# Reading a minibinder's interface with an anti-sigma factor

The surface this binder covers is built from two helical stretches and a loop. One helix mixes acidic side chains with a hydrophobic patch, the other presents a proline, two leucines and a glutamine, and the loop carries both kinds of charge. They belong to the anti-sigma regulatory factor of Paracoccus, a Ser/Thr protein kinase.

Target sequence: MSLQQDMRPDLAEVDRIVPAMLATLSDALSEDRLSTVEICLAEALTNAVNHARASQTQSAIHITAQILADSVRIEIIDAGRQSPSDLYTDVTDLGDIDPMDENGRGIPLISQLADEVQFTPAEGRNRLCLSFNRGNGA

The binder is a four-helix minibinder of 82 residues.

Starting sequence: SEYERRRERYRRAYQALKEAMGEAMRGASKEEEREIIRELMRRIEEDPELKAKLERARREDDAATVMEALADVYRKMGRERQ

Backbone model:
Amino acid sequence: MSLQQDMRPDLAEVDRIVPAMLATLSDALSEDRLSTVEICLAEALTNAVNHARASQTQSAIHITAQILADSVRIEIIDAGRQSPSDLYTDVTDLGDIDPMDENGRGIPLISQLADEVQFTPAEGRNRLCLSFNRGNGA
Amino acid sequence: SEYERRRERYRRAYQALKEAMGEAMRGASKEEEREIIRELMRRIEEDPELKAKLERARREDDAATVMEALADVYRKMGRERQ
């Protein structure tokens, strides 16, 4: 089963999207796993909004969730009308920009809570994929 | 309820983490913030007891312990910066 959602790059959209995603996942994950997903998703979407604002883009942030046999995978793509390299060309050293530079504060938490994290920065797009094993509570 | 007590614990742990992170990064430039994050992640990898604690907390679905452990590392780093 899969779910797709789009959100405007606006912090208020996080408050709408997180509960909607959790409601869809509620049958696939225990209460404690849902709380872990909630924390990770809120951090990740906040990062995507901040990145889109820094990139001065109105492009939607795309969120997908896949319920697999042993895990839930969540993918977040922030897609800019302008690439991060275009935005930072005048103000930074020659493309040494760390895409998580202003939003890296959430990375340690996400990395410790999700079972897998894959982050793929690219021109005009950041793809974050989170995996959460489907726990069967005792 | 047990559910509500667990959610309240998550909320307090999250708040403590944000406060500890803010204290550790007080007065830091953007480059210094990146170094603080890298150092935190290095300490997790290089401290077997801390790494084992975090791995156990993840297996037990204990996000609050994860956040509390990260907060403790940030607090120590913040004190060291002074």

Every structure and outcome here is a computational prediction, and none has been checked by experiment. Each candidate makes one edit to the incumbent, the best binder so far.

## Around the target's two helices

The first candidate changes arginine 58 to proline in the binder's third helix, where the arginine rests against target Gln112 and hydrogen-bonds to it. Introduce this edit and what you get is a steep decline in predicted binding. Pro58 hardly reaches Gln112, and binder Ile44 loses that contact too. Proline also lacks a backbone NH, so it probably disturbs the helix.

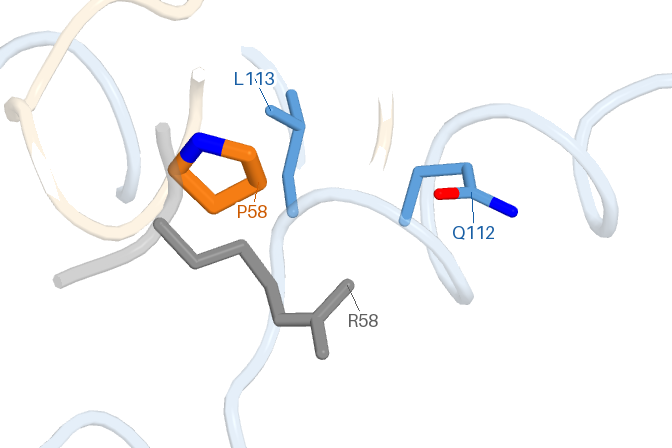
Arginine 58 to proline near target Gln112 and Leu113, with the old side chain in gray, the new one in orange and target residues in blue. Each close-up shows one of several predicted models, with close polar atoms joined by dashes; the description keeps to bonds found in a majority of the models.

In the binder's first helix, methionine 21 to arginine replaces a side chain lying against target Arg105. The edit boosts predicted affinity, and this candidate becomes the incumbent. Arg21 keeps that contact, hydrogen-bonds to the Arg105 backbone and takes over a salt bridge to target Glu43 from binder Lys18. Binder Tyr14 also gains contact with target Ile39 and Ala42. The benefit may come from one long side chain engaging both helix and loop.

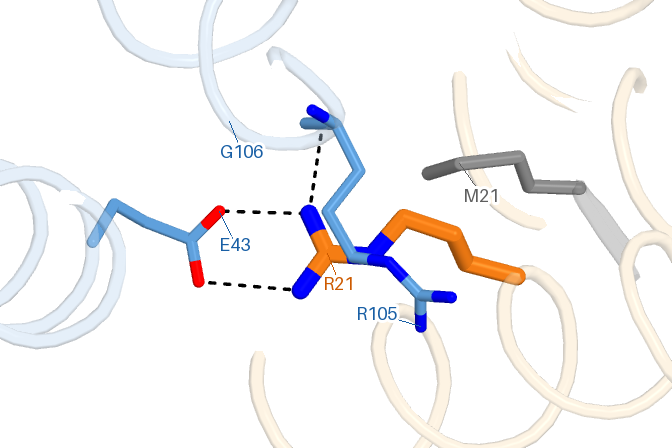
Methionine 21 to arginine, with target Glu43, Arg105 and Gly106.

Alanine 63 to tyrosine enlarges a fourth-helix residue that touches target Leu113. Relative to the incumbent, it makes the modelled interaction much weaker. Tyr63 adds contact with target Thr36 and a hydrogen bond to target Arg33, but the binder shifts and its Asp61 loses a salt bridge to that arginine. The ring seems too large for the space.

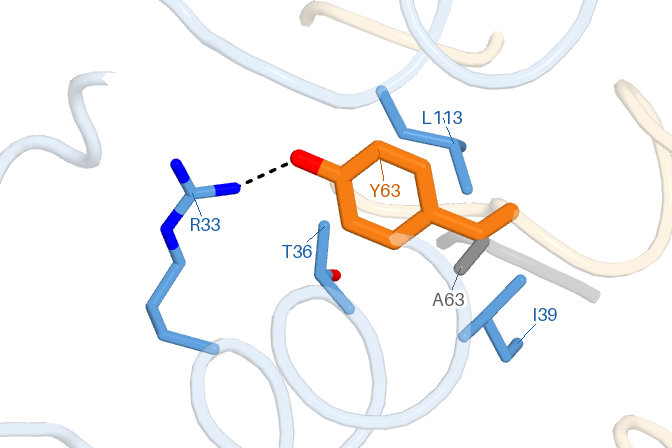
Alanine 63 to tyrosine among target Arg33, Thr36, Ile39 and Leu113.

Tyrosine 14 to isoleucine removes a first-helix ring that lies across target Ile39, Ala42, Glu43 and Leu109 and hydrogen-bonds to Glu43. What you get is a decline in predicted binding. Ile14 only grazes Ile39, Glu43 and Leu109, which suggests that a hydrophobic side chain is not enough without tyrosine's reach and hydroxyl.

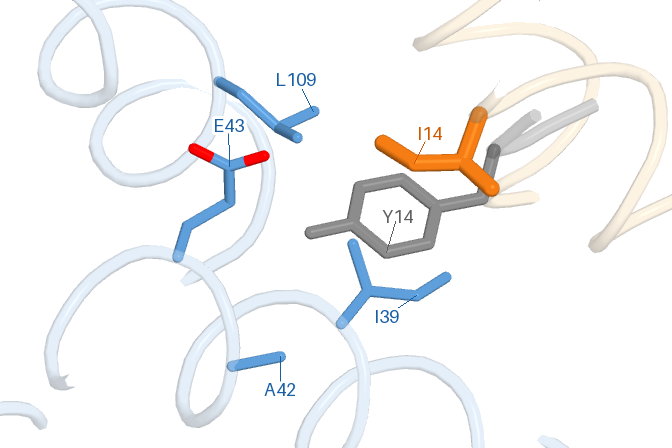
Tyrosine 14 to isoleucine, facing target Ile39, Ala42, Glu43 and Leu109.

Arginine 58 to threonine again replaces the binder's hydrogen-bonding partner for target Gln112. The edit severely compromises predicted affinity. The binder cannot be placed reliably on the target, so its new contacts are unknown. Threonine is short, uncharged and branched near the backbone, and could plausibly cost both reach and helix stability.

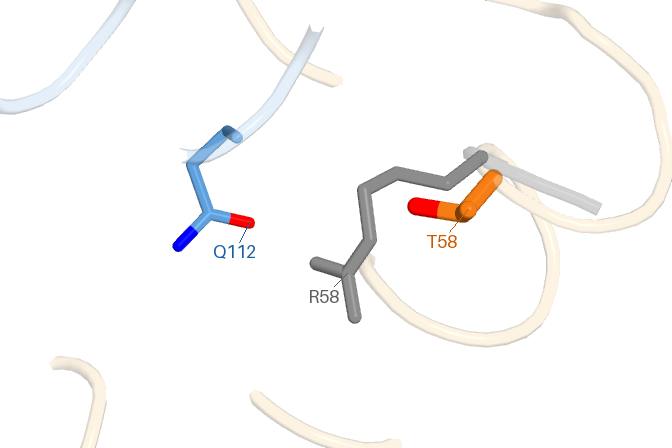
Arginine 58 to threonine near target Gln112, with the variant laid onto the earlier design's pose.

## The target's loop and the neighbouring hydrophobic patch

Arginine 34 to histidine alters a second-helix residue that forms a salt bridge with target Asp98. The modelled interaction comes out neither clearly stronger nor weaker, and the incumbent stays. His34 settles against target Asp101 instead. Either that contact compensates or the salt bridge contributes little, as is common for charge pairs exposed to water.

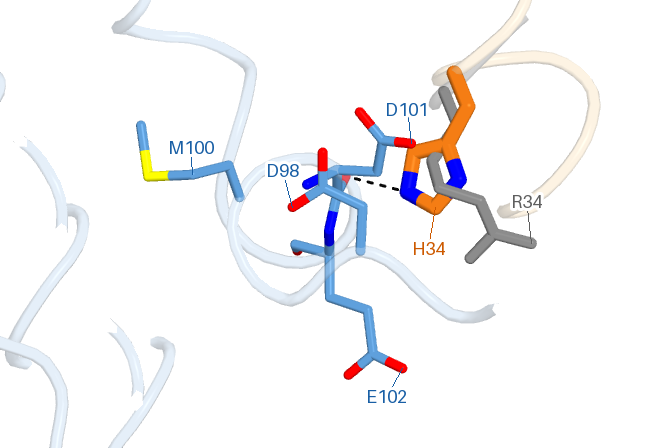
Arginine 34 to histidine beside target Asp98, Met100, Asp101 and Glu102.

Methionine 67 to valine shortens a fourth-helix side chain that meets target Ile39 and Leu109. Make this edit and you get no real shift in predicted binding, so it is not kept. Val67 only brushes those residues, while binder Ala63 trades target Leu113 for Thr36. Close packing from position 67 appears to be dispensable.

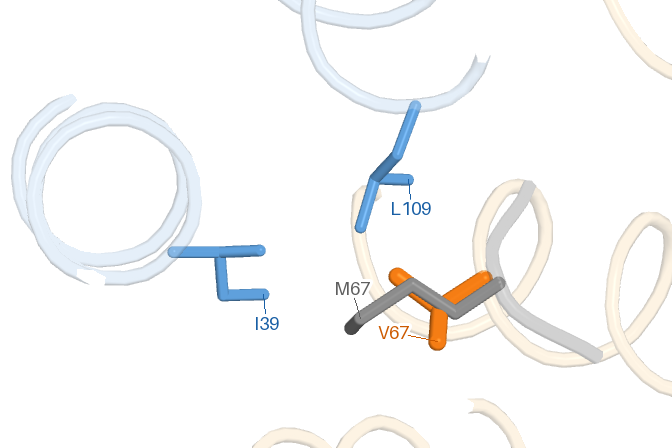
Methionine 67 to valine, opposite target Ile39 and Leu109.

Isoleucine 37 to phenylalanine puts a ring where the binder's second helix meets target Met100, Gly104 and Pro108. The edit compromises expected affinity. Phe37 holds on to Met100 and Pro108 but loses Gly104. A broad, flat ring probably fits the contour of this loop less well than compact isoleucine.

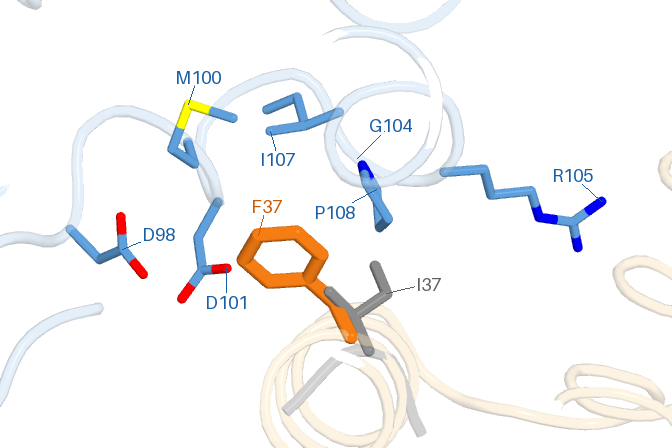
Isoleucine 37 to phenylalanine, with target residues including Met100, Gly104, Arg105 and Pro108.

## Along the binder's first helix

Arginine 21 to histidine replaces the binder's link to target Glu43 and Arg105. Relative to the incumbent, it makes the predicted interaction weaker. His21 finds no lasting contact, and binder Met25 and Glu33 both let go of Arg105. The shorter, mostly neutral ring seems to leave the target's loop less well held.

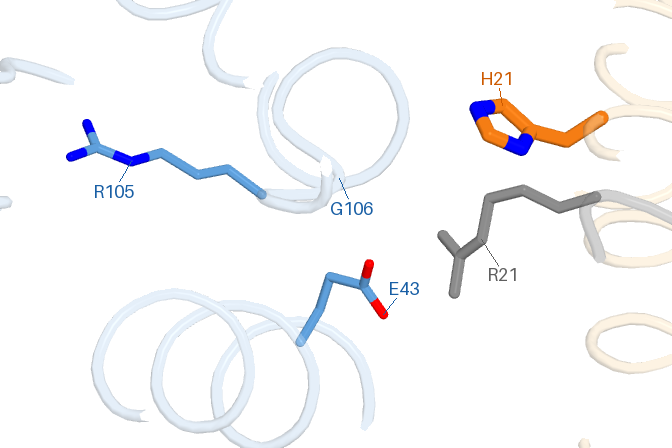
Arginine 21 to histidine, with target Glu43, Arg105 and Gly106.

Tyrosine 14 to leucine revisits the ring that spans target Ile39, Ala42, Glu43 and Leu109. Introduce it and you get a large drop in computed binding. Leu14 retains only a glancing contact with Leu109, and binder Ala63 parts from target Leu113. Both aliphatic replacements point to a need for tyrosine's ring or hydroxyl, though they cannot tell us which matters more.

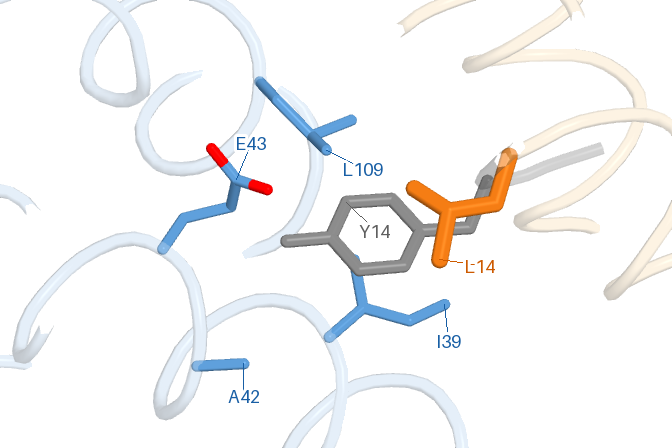
Tyrosine 14 to leucine, facing target Ile39, Ala42, Glu43 and Leu109.

Arginine 6 to methionine swaps a salt-bridge partner of target Asp32 for a neutral chain. The edit lowers predicted affinity. Met6 scarcely meets Asp32, and binder Asp61 now sits close to that same acid. An attraction is lost and a repulsion appears, which likely accounts for the decline.

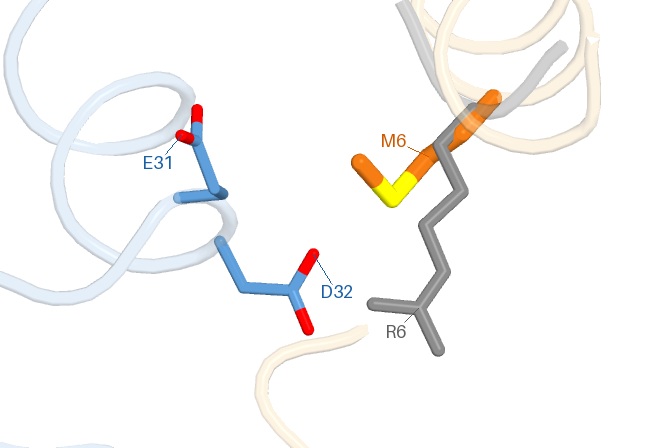
Arginine 6 to methionine beside target Glu31 and Asp32.

Methionine 25 to arginine changes a residue that leans on target Arg105. Compared with the incumbent, the modelled interaction is weaker. Arg25 gives up that contact and only skims target Gly104, while binder Met67 loses target Leu109. Methionine can lie along an arginine's hydrocarbon stem, whereas a second positive charge with no acidic partner is probably pushed away.

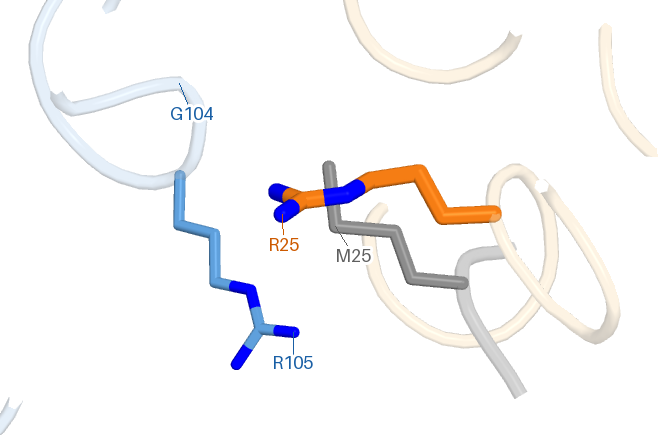
Methionine 25 to arginine near target Gly104 and Arg105.

Tyrosine 10 to arginine replaces a ring that rests on target Ser35 and hydrogen-bonds to target Asp32. What you get is an improvement in predicted binding, and a new incumbent. Arg10 forms a salt bridge with Asp32 and hydrogen-bonds to Ser35 while still lying against it. Positive charge appears to suit this acidic end of the target helix, even though binder Tyr14 and Ala63 lose some packing.

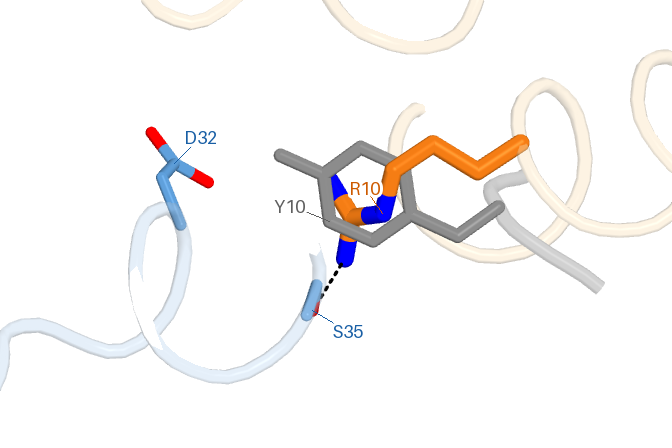
Tyrosine 10 to arginine, with target Asp32 and Ser35.

## The binder's middle helices and the loop that follows

Isoleucine 37 to tyrosine changes a residue that now touches target Met100, Arg105 and Pro108. The edit sharply reduces predicted affinity. Yet Tyr37 keeps those contacts, adds target Gly104 and hydrogen-bonds to the backbone of Gly104 and Arg105. The contacts do not explain the loss, although the phenylalanine result also suggests that rings fit poorly here.

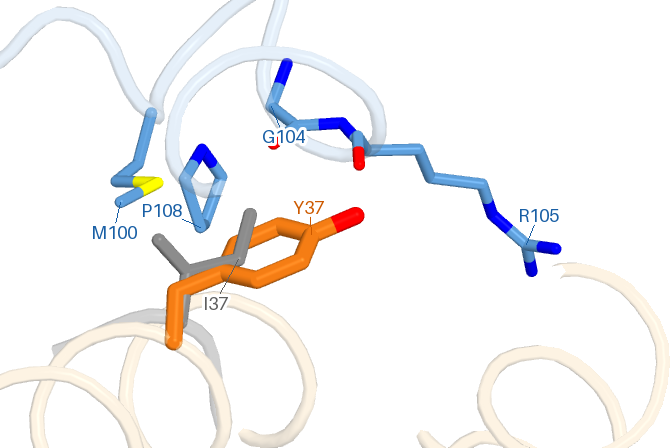
Isoleucine 37 to tyrosine among target Met100, Gly104, Arg105 and Pro108.

Aspartate 61 to alanine trims a binder loop residue that lies against target Asp32 and Arg33 and forms a salt bridge with the latter. It makes the predicted interaction stronger than the incumbent's and is carried forward. Ala61 still touches both residues. The backbone of binder Arg59 now hydrogen-bonds to Arg33, and binder Arg58 gains contact with target Leu113 and a salt bridge to target Asp115. Removing a negative charge beside Asp32 plausibly outweighs the lost pairing.

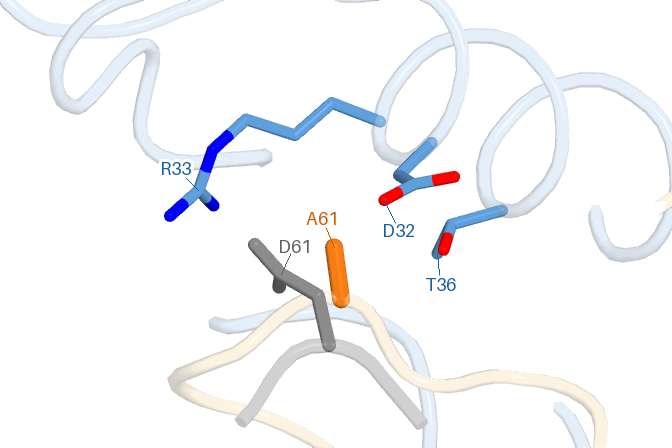
Aspartate 61 to alanine beside target Asp32, Arg33 and Thr36.

Arginine 58 to lysine conserves the charge of a residue that now meets target Gln112, Leu113 and Asp115. Introduce it and you get essentially no shift in predicted binding, so arginine stays. Lys58 keeps the packing and trades the Asp115 salt bridge for hydrogen bonds to the backbone of target Ser111 and Ala114. Binder Arg38 also loses its pairing with target Asp98. Set beside proline and threonine, this suggests that a long, positive, helix-friendly residue is what matters.

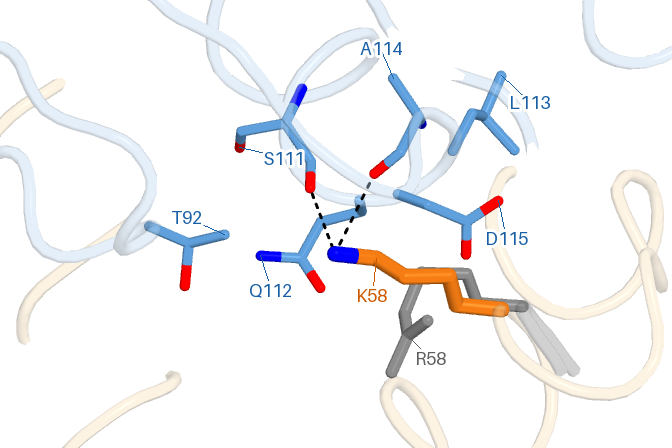
Arginine 58 to lysine, with target residues including Ser111, Gln112, Leu113, Ala114 and Asp115.

Leucine 40 to tryptophan enlarges a second-helix residue sitting against target Pro108. The edit greatly compromises computed affinity. Trp40 touches the same proline and gains nothing new, while binder Leu54 loses target Gln112 and binder Arg58 loses target Asp115. The bulky ring may be nudging the binder's third helix out of position.

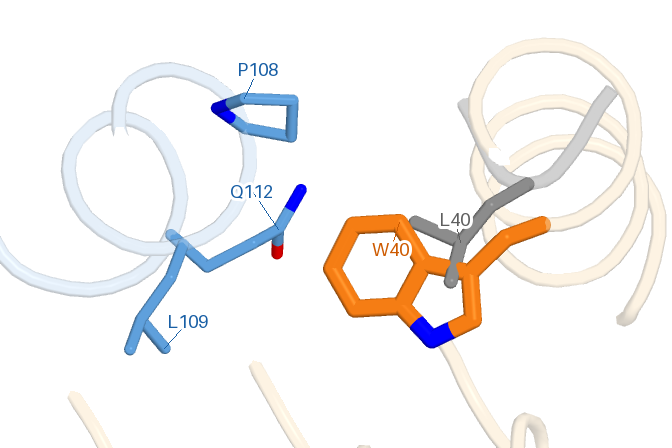
Leucine 40 to tryptophan near target Pro108, Leu109 and Gln112.

## Either end of the target's acidic helix

Alanine 61 to glycine removes the methyl group from a residue touching target Asp32 and Arg33. The modelled interaction is about as strong as the incumbent's, and alanine remains. Gly61 makes only faint contact with these residues and target Thr36. That supports the idea that alanine's advantage comes from losing the aspartate more than from its own packing.

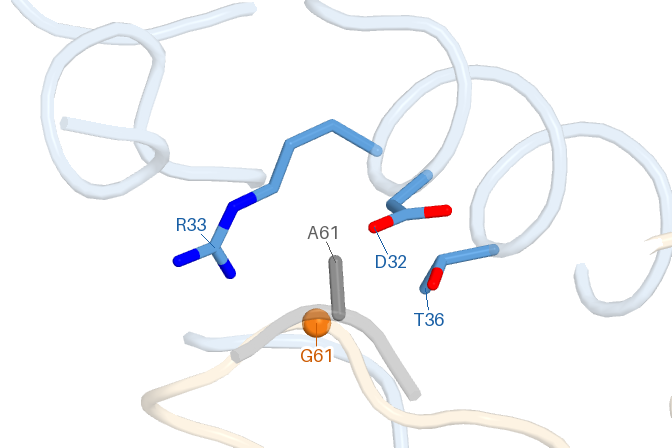
Alanine 61 to glycine beside target Asp32, Arg33 and Thr36.

Arginine 21 to asparagine shortens the side chain that bonds to target Glu43 and the Arg105 backbone. What you get is little change in predicted binding, and the incumbent stands. Asn21 loses both bonds but still rests on Arg105, and binder Lys18 resumes its salt bridge with Glu43. Neither happens with histidine, which may explain their different outcomes. The original methionine has much the same contacts as asparagine, however, so contacts alone do not settle this position.

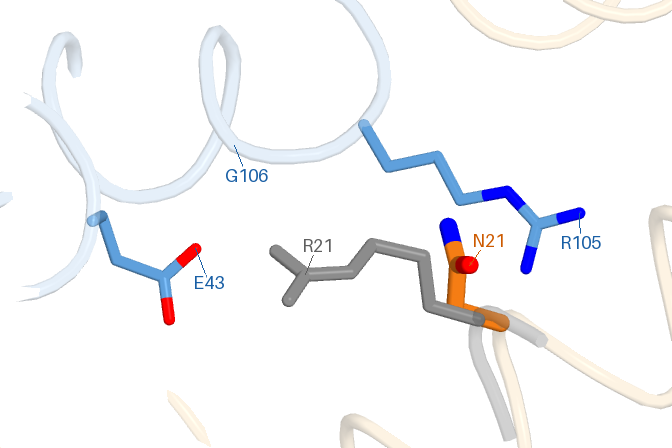
Arginine 21 to asparagine, with target Glu43, Arg105 and Gly106.

## The whole interface

The best design in the series carries methionine 21 to arginine, tyrosine 10 to arginine and aspartate 61 to alanine. It is predicted to bind far better than the starting design, and its interface is modelled with confidence.

Final sequence: SEYERRRERRRRAYQALKEARGEAMRGASKEEEREIIRELMRRIEEDPELKAKLERARREADAATVMEALADVYRKMGRERQ

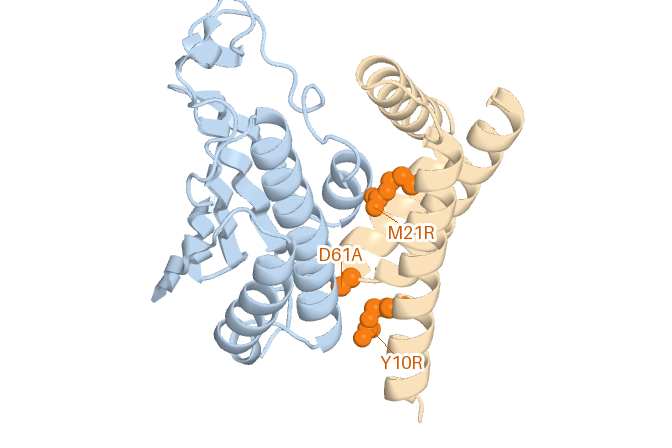
The final complex, with the target in pale blue, the binder in pale orange and side chains that differ from the start as orange spheres.

Around target Glu31 and Asp32, the predictions favor positive charge: arginines at binder positions 6 and 10, with a small neutral residue at 61 instead of an acid. Further along, they favor tyrosine at 14 to cover target Ile39 and hydrogen-bond to Glu43. Arginine at 21 links that glutamate to the target's loop, though asparagine does about as well.

Across the interface, they favor methionine at binder position 25 against target Arg105, medium-sized aliphatic residues at 37 and 40 against target Pro108, and arginine or lysine at 58 beside target Gln112. Binder positions 34 and 67 each tolerate the one replacement tried.

The choices predicted to cost binding are aromatic rings at 37, 40 and 63, leucine or isoleucine at 14, histidine at 21, arginine at 25, methionine at 6, and proline or threonine at 58.